# Shaping a minibinder for a SnoaL-like enzyme

Our target was a putative SnoaL-like aldol condensation-catalyzing enzyme from Bacteroidota.

Target sequence: MDNKIFITEGFKKIFGTAEFDEAFLRQLFDTSYIQHVDGKTMGLEEFIQHMKLLKERTQSIHVDFRSVITEGEIVFSNHVVEALMKDGSSSVIQVIAEFRINNGKVYYCDELTHLISGDAASRDLGSAH

Starting minibinder, 71 residues: DKKLTVRDYREYFQALKRGKQELLESGDKEAARARLFEALKDKADELARRNGMSPDEVYRQLEFLVERIIQ

Predicted structure:
Amino acid sequence: MDNKIFITEGFKKIFGTAEFDEAFLRQLFDTSYIQHVDGKTMGLEEFIQHMKLLKERTQSIHVDFRSVITEGEIVFSNHVVEALMKDGSSSVIQVIAEFRINNGKVYYCDELTHLISGDAASRDLGSAH
Amino acid sequence: DKKLTVRDYREYFQALKRGKQELLESGDKEAARARLFEALKDKADELARRNGMSPDEVYRQLEFLVERIIQ
Repeated sequence: MDNKIFITEGFKKIFGTAEFDEAFLRQLFDTSYIQHVDGKTMGLEEFIQHMKLLKERTQSIHVDFRSVITEGEIVFSNHVVEALMKDGSSSVIQVIAEFRINNGKVYYCDELTHLISGDAASRDLGSAH
Repeated sequence: DKKLTVRDYREYFQALKRGKQELLESGDKEAARARLFEALKDKADELARRNGMSPDEVYRQLEFLVERIIQ
């Protein structure tokens, strides 16, 4: 499988509906998943709870992959996340991320995020991490 | 056209990550930003030499990592 397509299509499915799909997240992310975001670390269960909260508070999320490169099991992306919150506020966040994939599952992610516009409180939710 | 590898991007990303953390924690933002810029320039020059590329071409390929995050 092309790991570039795996990451970009997986994220479109995660964010393309308002409904939270825990089972799909568990298909995409390995049980050993570790994520680093701006100096913070979380595992799979914390990540799933973070995504649940994100879906509960957002009306819509759009992800634009500006650049994606891959080699072997590593995918490196620059993507922009646009979130419209249920309270009518919005945020635009740039994310630079390294993903590592094995046996069709993501087991590692390391991200830097940058708030382009919007509220600092939206920053935590928009990072999805 | 020569292209940076994922390992090249990862090395630059790691330098950026370290320098961004120092910037967020620093009481002197101007000094921390100058150190970050200098470290990123040194890494980019290394990547240019390693890949037989000009520094300008390296920066063109790394542009998406630099533009917003170091501000």

Every structure and binding effect here was predicted by a model, and none was measured in an experiment.

## The binder's first helix and C-terminal loop

We began with K17Y and K20L in the binder's first helix, and predicted binding was reduced. Lys17 had formed a salt bridge with the target's Asp110 and rested against its Leu112, while Lys20 had only grazed the target's His114. The variant could not be placed reliably on the target. Losing the charge pair was a plausible cause, although the two substitutions were not separated. The starting sequence remained our working design, the one on which the next step was built.

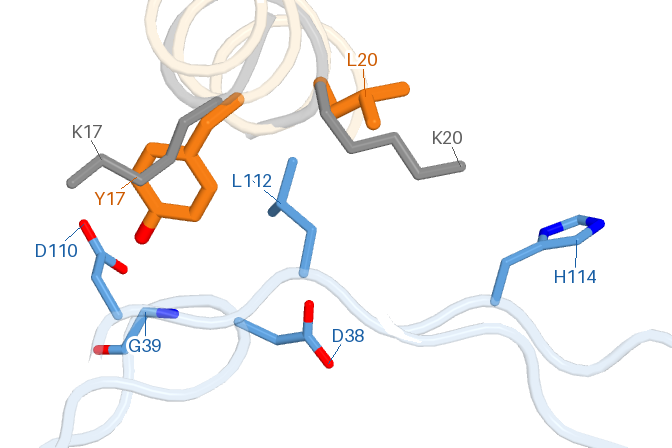
K17Y and K20L are overlaid on the earlier pose near target Asp110, Leu112 and His114, with old side chains gray, new ones orange and target residues blue. Here and below, any dashes link polar atoms that lie close in one sampled model; only those that persist from model to model count as bonds in the text.

Next came F64W, in the binder's C-terminal loop, which left predicted binding essentially unchanged. Phenylalanine had touched the target's Ser67 and Asn78. The larger tryptophan also reached its Ile69, Phe76, Ser77 and Ile96, and made a backbone hydrogen bond with Asn78. Notice that this wider reach brought no clear benefit, so Phe64 stayed.

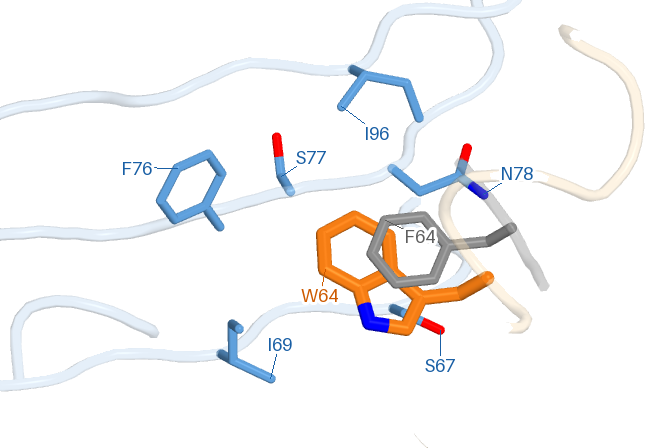
F64W is shown with target Ser67, Ile69, Phe76, Ser77, Asn78 and Ile96.

With R7Q and R68K, the design ranked about level. Binder position 7 hardly met the target in either form. Arg68 had lain against the target's Gln94 and His114, with a backbone hydrogen bond to the latter, whereas lysine merely brushed His114. The binder's Val6 also lost its hydrogen bond to target Glu71, and the binder's Ile69 left target Leu112. The contacts did not explain why these losses cost so little. Neither substitution was kept.

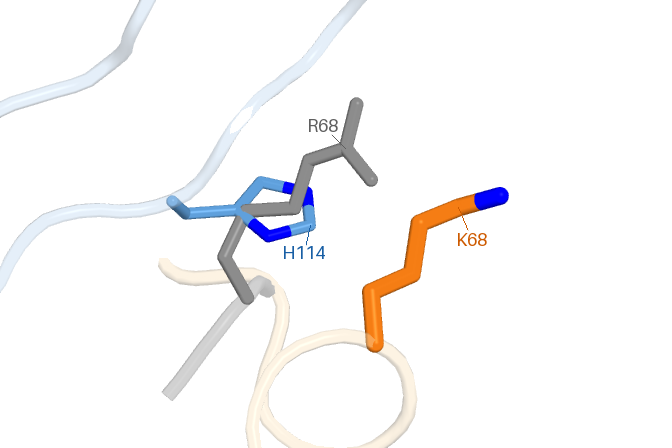
R68K appears beside target His114, with the old binder superimposed on the new pose.

The following step paired V6I with Q21L, and predicted binding was greatly improved. Like valine, Ile6 touched the target's Glu71 and Ile74 and made a backbone hydrogen bond with Glu71, but with one more carbon it also reached Phe76. Farther along the helix, Leu21 settled against the target's loop residues Asp38 and Gly39, which glutamine had only skimmed. The binder's Ile69 gained contact with target Thr113 as well. Closer nonpolar packing toward both ends of the helix probably helped, though neither substitution could take the credit alone. Both entered the working design.

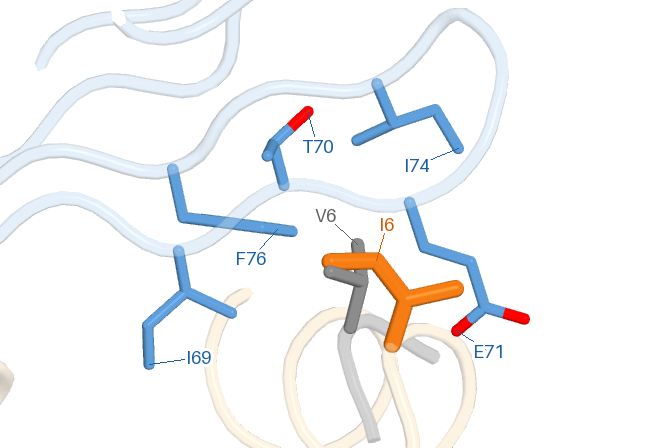
V6I is shown among target Ile69, Thr70, Glu71, Ile74 and Phe76.

## The target's strands around Phe76

I6Q, Y9F, F64H and I69L then came together, and the variant ranked far lower. The binder's Ile6 and Tyr9 had shared the target's Phe76, Phe64 had lain by target Ser67, Ile69 and Asn78, and the binder's own Ile69 had covered target Ile96, Leu112, Thr113 and His114. No dependable arrangement emerged afterward. Putting more polar side chains at 6 and 64 may have weakened the hydrophobic face, but the blame could not be apportioned. All four were dropped.

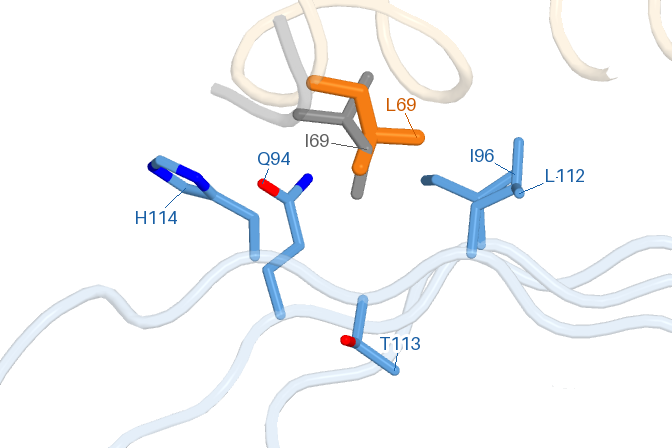
The binder's I69L is shown with target Gln94, Ile96, Leu112, Thr113 and His114.

Another step combined R10W, K17W, L21Q and F64L, and predicted binding was sharply reduced. The binder's Arg10 and Lys17 had formed salt bridges with the target's Glu98 and Asp110, respectively, which bulky, uncharged tryptophans could not supply. Position 21 also reverted to the glutamine that had made little contact earlier, and position 64 lost its ring. Any of these might have mattered, since the modelled complex was too uncertain to interpret. The working design stood.

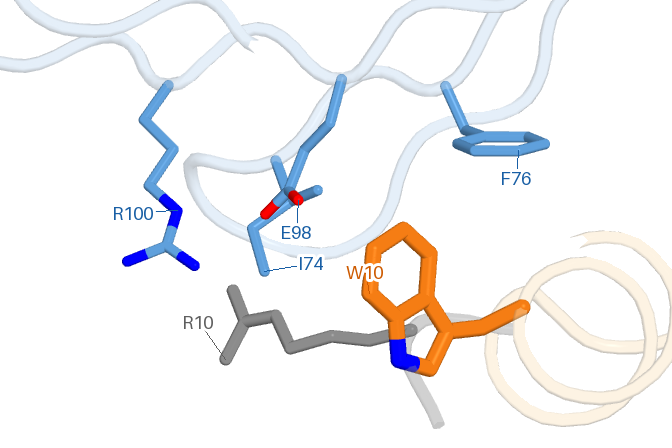
R10W is drawn with target Ile74, Phe76, Glu98 and Arg100.

What about I6Y alone? It ranked far lower and was discarded. Isoleucine had fitted against the target's Glu71, Ile74 and Phe76, whereas the tyrosine variant had no convincing placement. Since both valine and isoleucine had been accommodated, the likely lesson was that this site suited a compact, branched side chain and had too little room for a phenol ring.

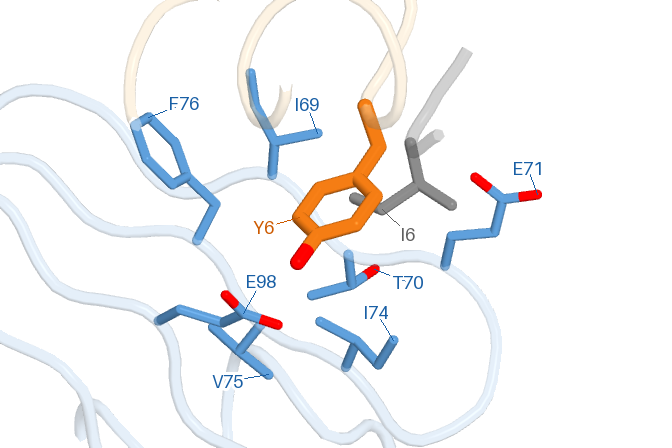
I6Y appears with nearby target residues, including Glu71, Ile74, Phe76 and Glu98.

For R10M, F13W, K20S and R68T together, predicted binding was reduced. Trp13 retained phenylalanine's contacts with the target's Phe76, Ile96, Asp110 and Leu112 and added a hydrogen bond to Glu98. Ser20 met target Leu112, and Thr68 met target Ile96 and His114. However, Met10 could not keep the Glu98 salt bridge, the backbone hydrogen bonds at binder positions 6 and 68 disappeared, and the binder's Ile6 and Ile69 each lost some packing. Those losses apparently outweighed the gains, and we carried nothing forward.

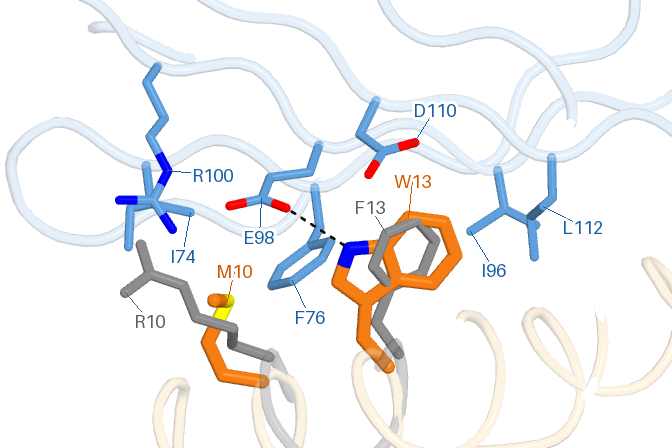
F13W and R10M are shown with target residues including Phe76, Ile96, Glu98, Asp110 and Leu112.

## The surface around target Ile96 and Leu112

We came next to K20V, which ranked lower than the working design. Lysine had made only glancing contact with the target's Thr113 and His114. Valine leaned on target Leu112 instead, while the binder's Ile69 lost its contact with Thr113. Perhaps a long, flexible, charged side chain suited this polar edge better than a short hydrophobic one. Lys20 was retained.

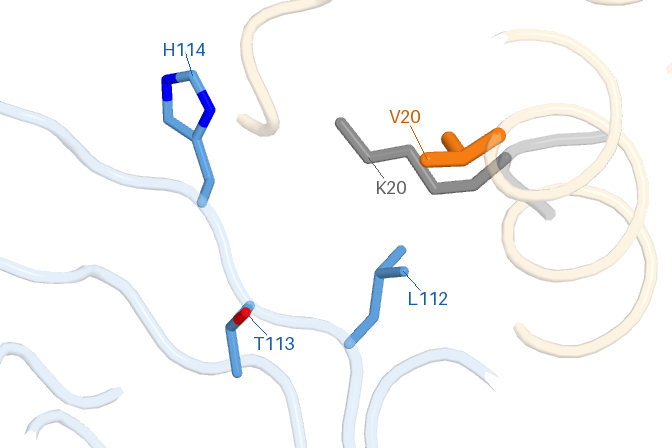
K20V is shown beside target Leu112, Thr113 and His114.

When Y9L was paired with L65M, predicted binding was reduced. Leu9 touched the same target residues as tyrosine, Ile69 and Phe76, while binder position 65 moved from target Ile96 to Phe76. The binder's Arg10 and Lys20 even gained packing against target Glu98 and Leu112, respectively. The smaller surface at 9 or the departure from Ile96 could have been responsible, but the contacts did not settle it. The pair was set aside.

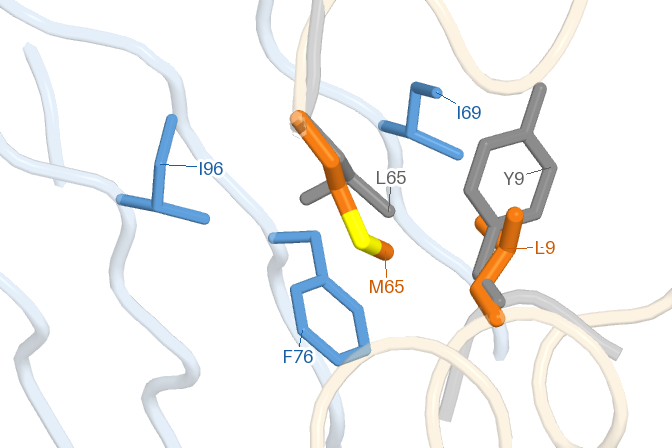
Y9L and L65M appear with target Ile69, Phe76 and Ile96.

The set Y9A, F13R, K17R and E67D ranked much lower, with no trustworthy model of the complex. The binder's Phe13 had sat among the target's Phe76, Ile96 and Leu112, so arginine would have brought a charge onto a largely hydrophobic patch, just as alanine removed the neighboring ring at 9. These seemed likelier causes than the changes at Lys17 and the peripheral Glu67, which both preserved charge, but none was isolated. We stayed with the working design.

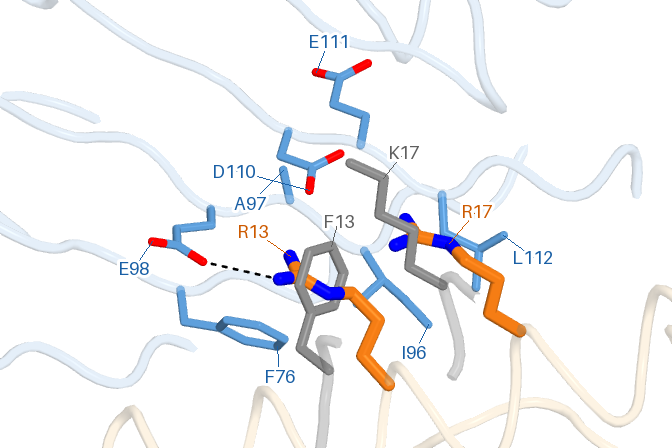
F13R and K17R are drawn with target residues including Phe76, Ile96, Glu98, Asp110 and Leu112.

Then came L65I, and predicted binding was reduced. Both isomers touched the target's Ile96, so the differences lay elsewhere. The binder's Ile6 gained contact with target Ile69 but lost its hydrogen bond to Glu71, and the binder's Phe64 and Ile69 each lost a hydrophobic partner. Its Arg68 also approached the target's Arg66, a like charge. Branching closer to the backbone may have nudged the loop and shifted the whole binder. Leu65 stayed.

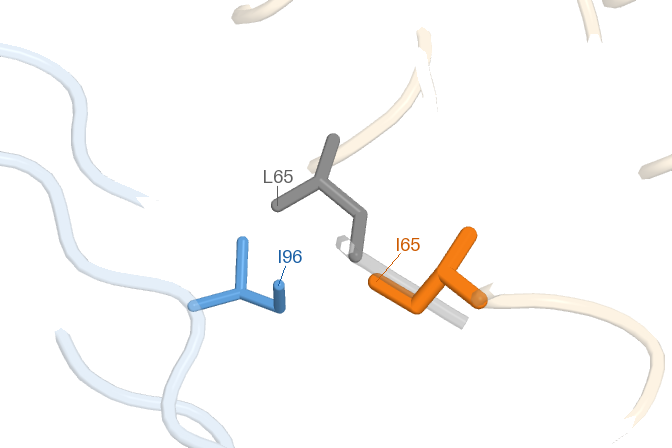
L65I is shown at target Ile96, with the old binder overlaid on the new pose.

## The target's Glu71 and its Asp38–Gly39 loop

A variant carrying I6V, R10Q, L16M and F64R ranked lower. Val6 no longer reached the target's Phe76, and Gln10 replaced the salt bridge to target Glu98 with a hydrogen bond. Met16 only brushed target Ile96 and Leu112, where leucine had rested firmly on Leu112. Arg64 gave up the ring's packing and its bond to target Asn78, leaving just a backbone hydrogen bond with Ser67. The interface seemed to have thinned in several places at once, and the set was not adopted.

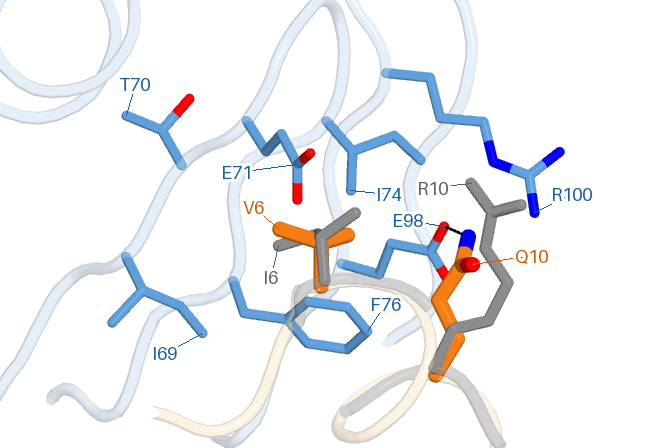
I6V and R10Q appear with target residues including Glu71, Ile74, Phe76 and Glu98.

With L21M by itself, predicted binding was reduced. Leucine had covered the target's Asp38 and Gly39, but methionine scarcely reached Gly39, and the binder's Ile69 lost contact with target Ile96. Glycine leaves the backbone exposed, and branched leucine may have sat against that surface more snugly than flexible methionine. Leu21 was kept, now with evidence that it mattered in its own right.

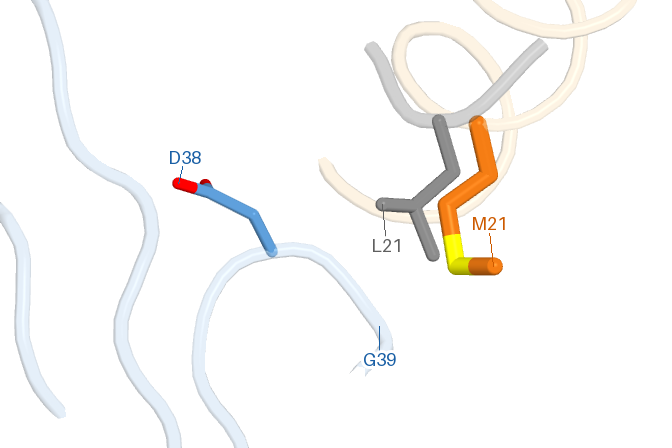
L21M is shown against target Asp38 and Gly39.

## The strands from target Ser67 to His114

Back in the binder's loop, the next substitution was R68N, and predicted binding was improved. In the working design, Arg68 had offered only a backbone hydrogen bond with the target's His114. Asparagine preserved it, added another with target Gln94, and nestled against both residues. A short, neutral amide apparently fitted this polar spot well. Size alone was not a proven explanation, since threonine had appeared here in a lower-ranking combination. Asn68 joined the working design.

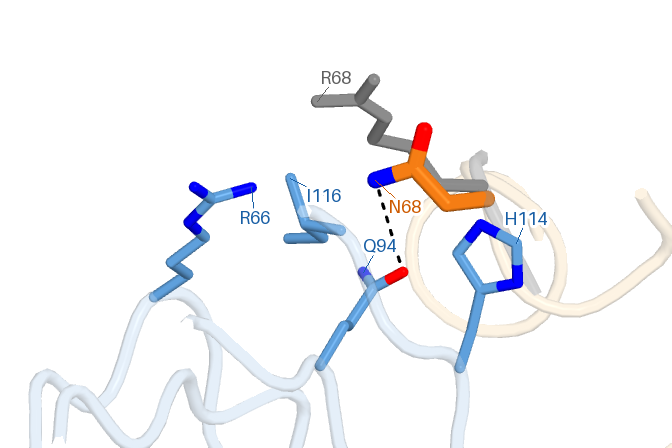
R68N is drawn with target Arg66, Gln94, His114 and Ile116.

T5S, L36A, E38Q and F64M arrived together, and the design ranked higher. Phe64 had by then been touching the target's Ser67, Ile69 and Phe76, with a backbone hydrogen bond to Asn78. Methionine kept all of this and added packing against Ser77 and Asn78, perhaps because it could bend along the strand. Elsewhere, the binder's Lys20 gained a hydrogen bond to the backbone of target Thr113, while its Glu67 lost one to Asn78.

It was tempting to credit Met64, because binder position 5 still only grazed target Glu71, and positions 36 and 38 in the second helix had no lasting target contact. But tryptophan had also broadened contact at 64 without benefit, and indirect effects remained possible. All four substitutions were carried forward.

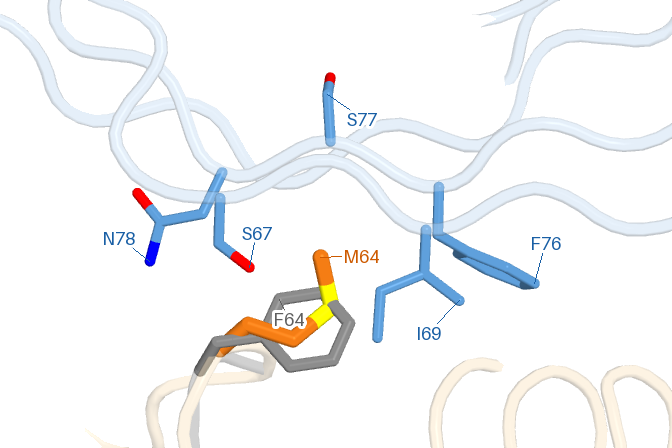
F64M appears with target Ser67, Ile69, Phe76, Ser77 and Asn78.

With L16Q and K17L, predicted binding was greatly reduced. The binder's Leu16 and Lys17 had both rested on the target's Leu112, and Lys17 had paired with Asp110. The variant, which could not be positioned with confidence, put a polar group where a hydrophobic one had served and removed the charge next door. That mismatch was a reasonable explanation, and the pair was rejected.

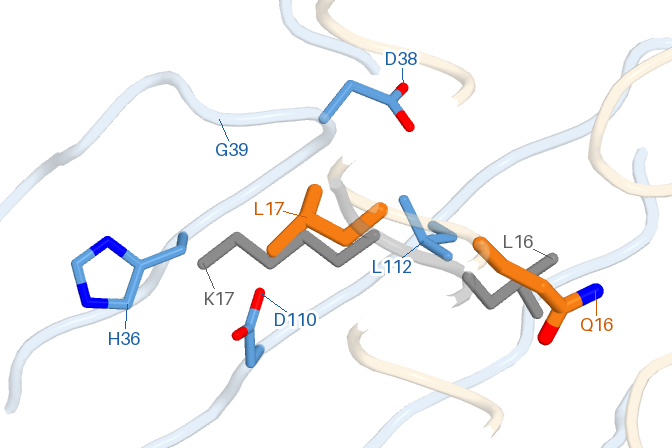
K17L and L16Q are shown with target His36, Asp38, Gly39, Asp110 and Leu112.

## The interface as a whole

The best design overall carried T5S, V6I, Q21L, L36A, E38Q, F64M and R68N. It ranked far higher than the starting design, and its interface was predicted with confidence.

Final sequence: DKKLSIRDYREYFQALKRGKLELLESGDKEAARARAFQALKDKADELARRNGMSPDEVYRQLEMLVENIIQ

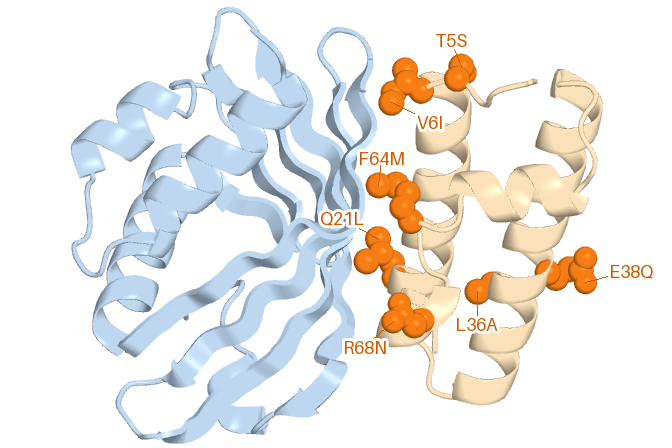
The final complex is shown with the target pale blue, the binder pale orange and the side chains that differ from the start as orange spheres.

So what did this target want? The predictions favored a helix with a hydrophobic face: compact, branched Ile6 by the target's Ile74 and Phe76, aromatic Tyr9 and Phe13 around Phe76, Leu16 on target Leu112, and Leu21 against the target's Asp38–Gly39 loop. Alongside that face they favored positive charges, with the binder's Arg10, Lys17 and Lys20 ultimately pairing with the target's Glu98, Asp110 and Asp38, respectively. Positions 9, 10, 13, 16 and 17 were only changed in combinations, so their individual roles remained inferences.

In the binder's loop, the predictions favored a sizable nonpolar residue such as methionine at 64, leucine at 65, and a small amide at 68 for the target's Gln94 and His114. The binder's Val66 and Ile69 completed the hydrophobic cover over target Ile96.

They disfavored a bulky ring at 6, valine at 20, and combinations that removed the salt bridges or put polar groups on the hydrophobic face. Even conservative replacements for Leu21 and Leu65 reduced predicted binding, and a new contact was no guarantee of a gain, particularly when others were lost elsewhere.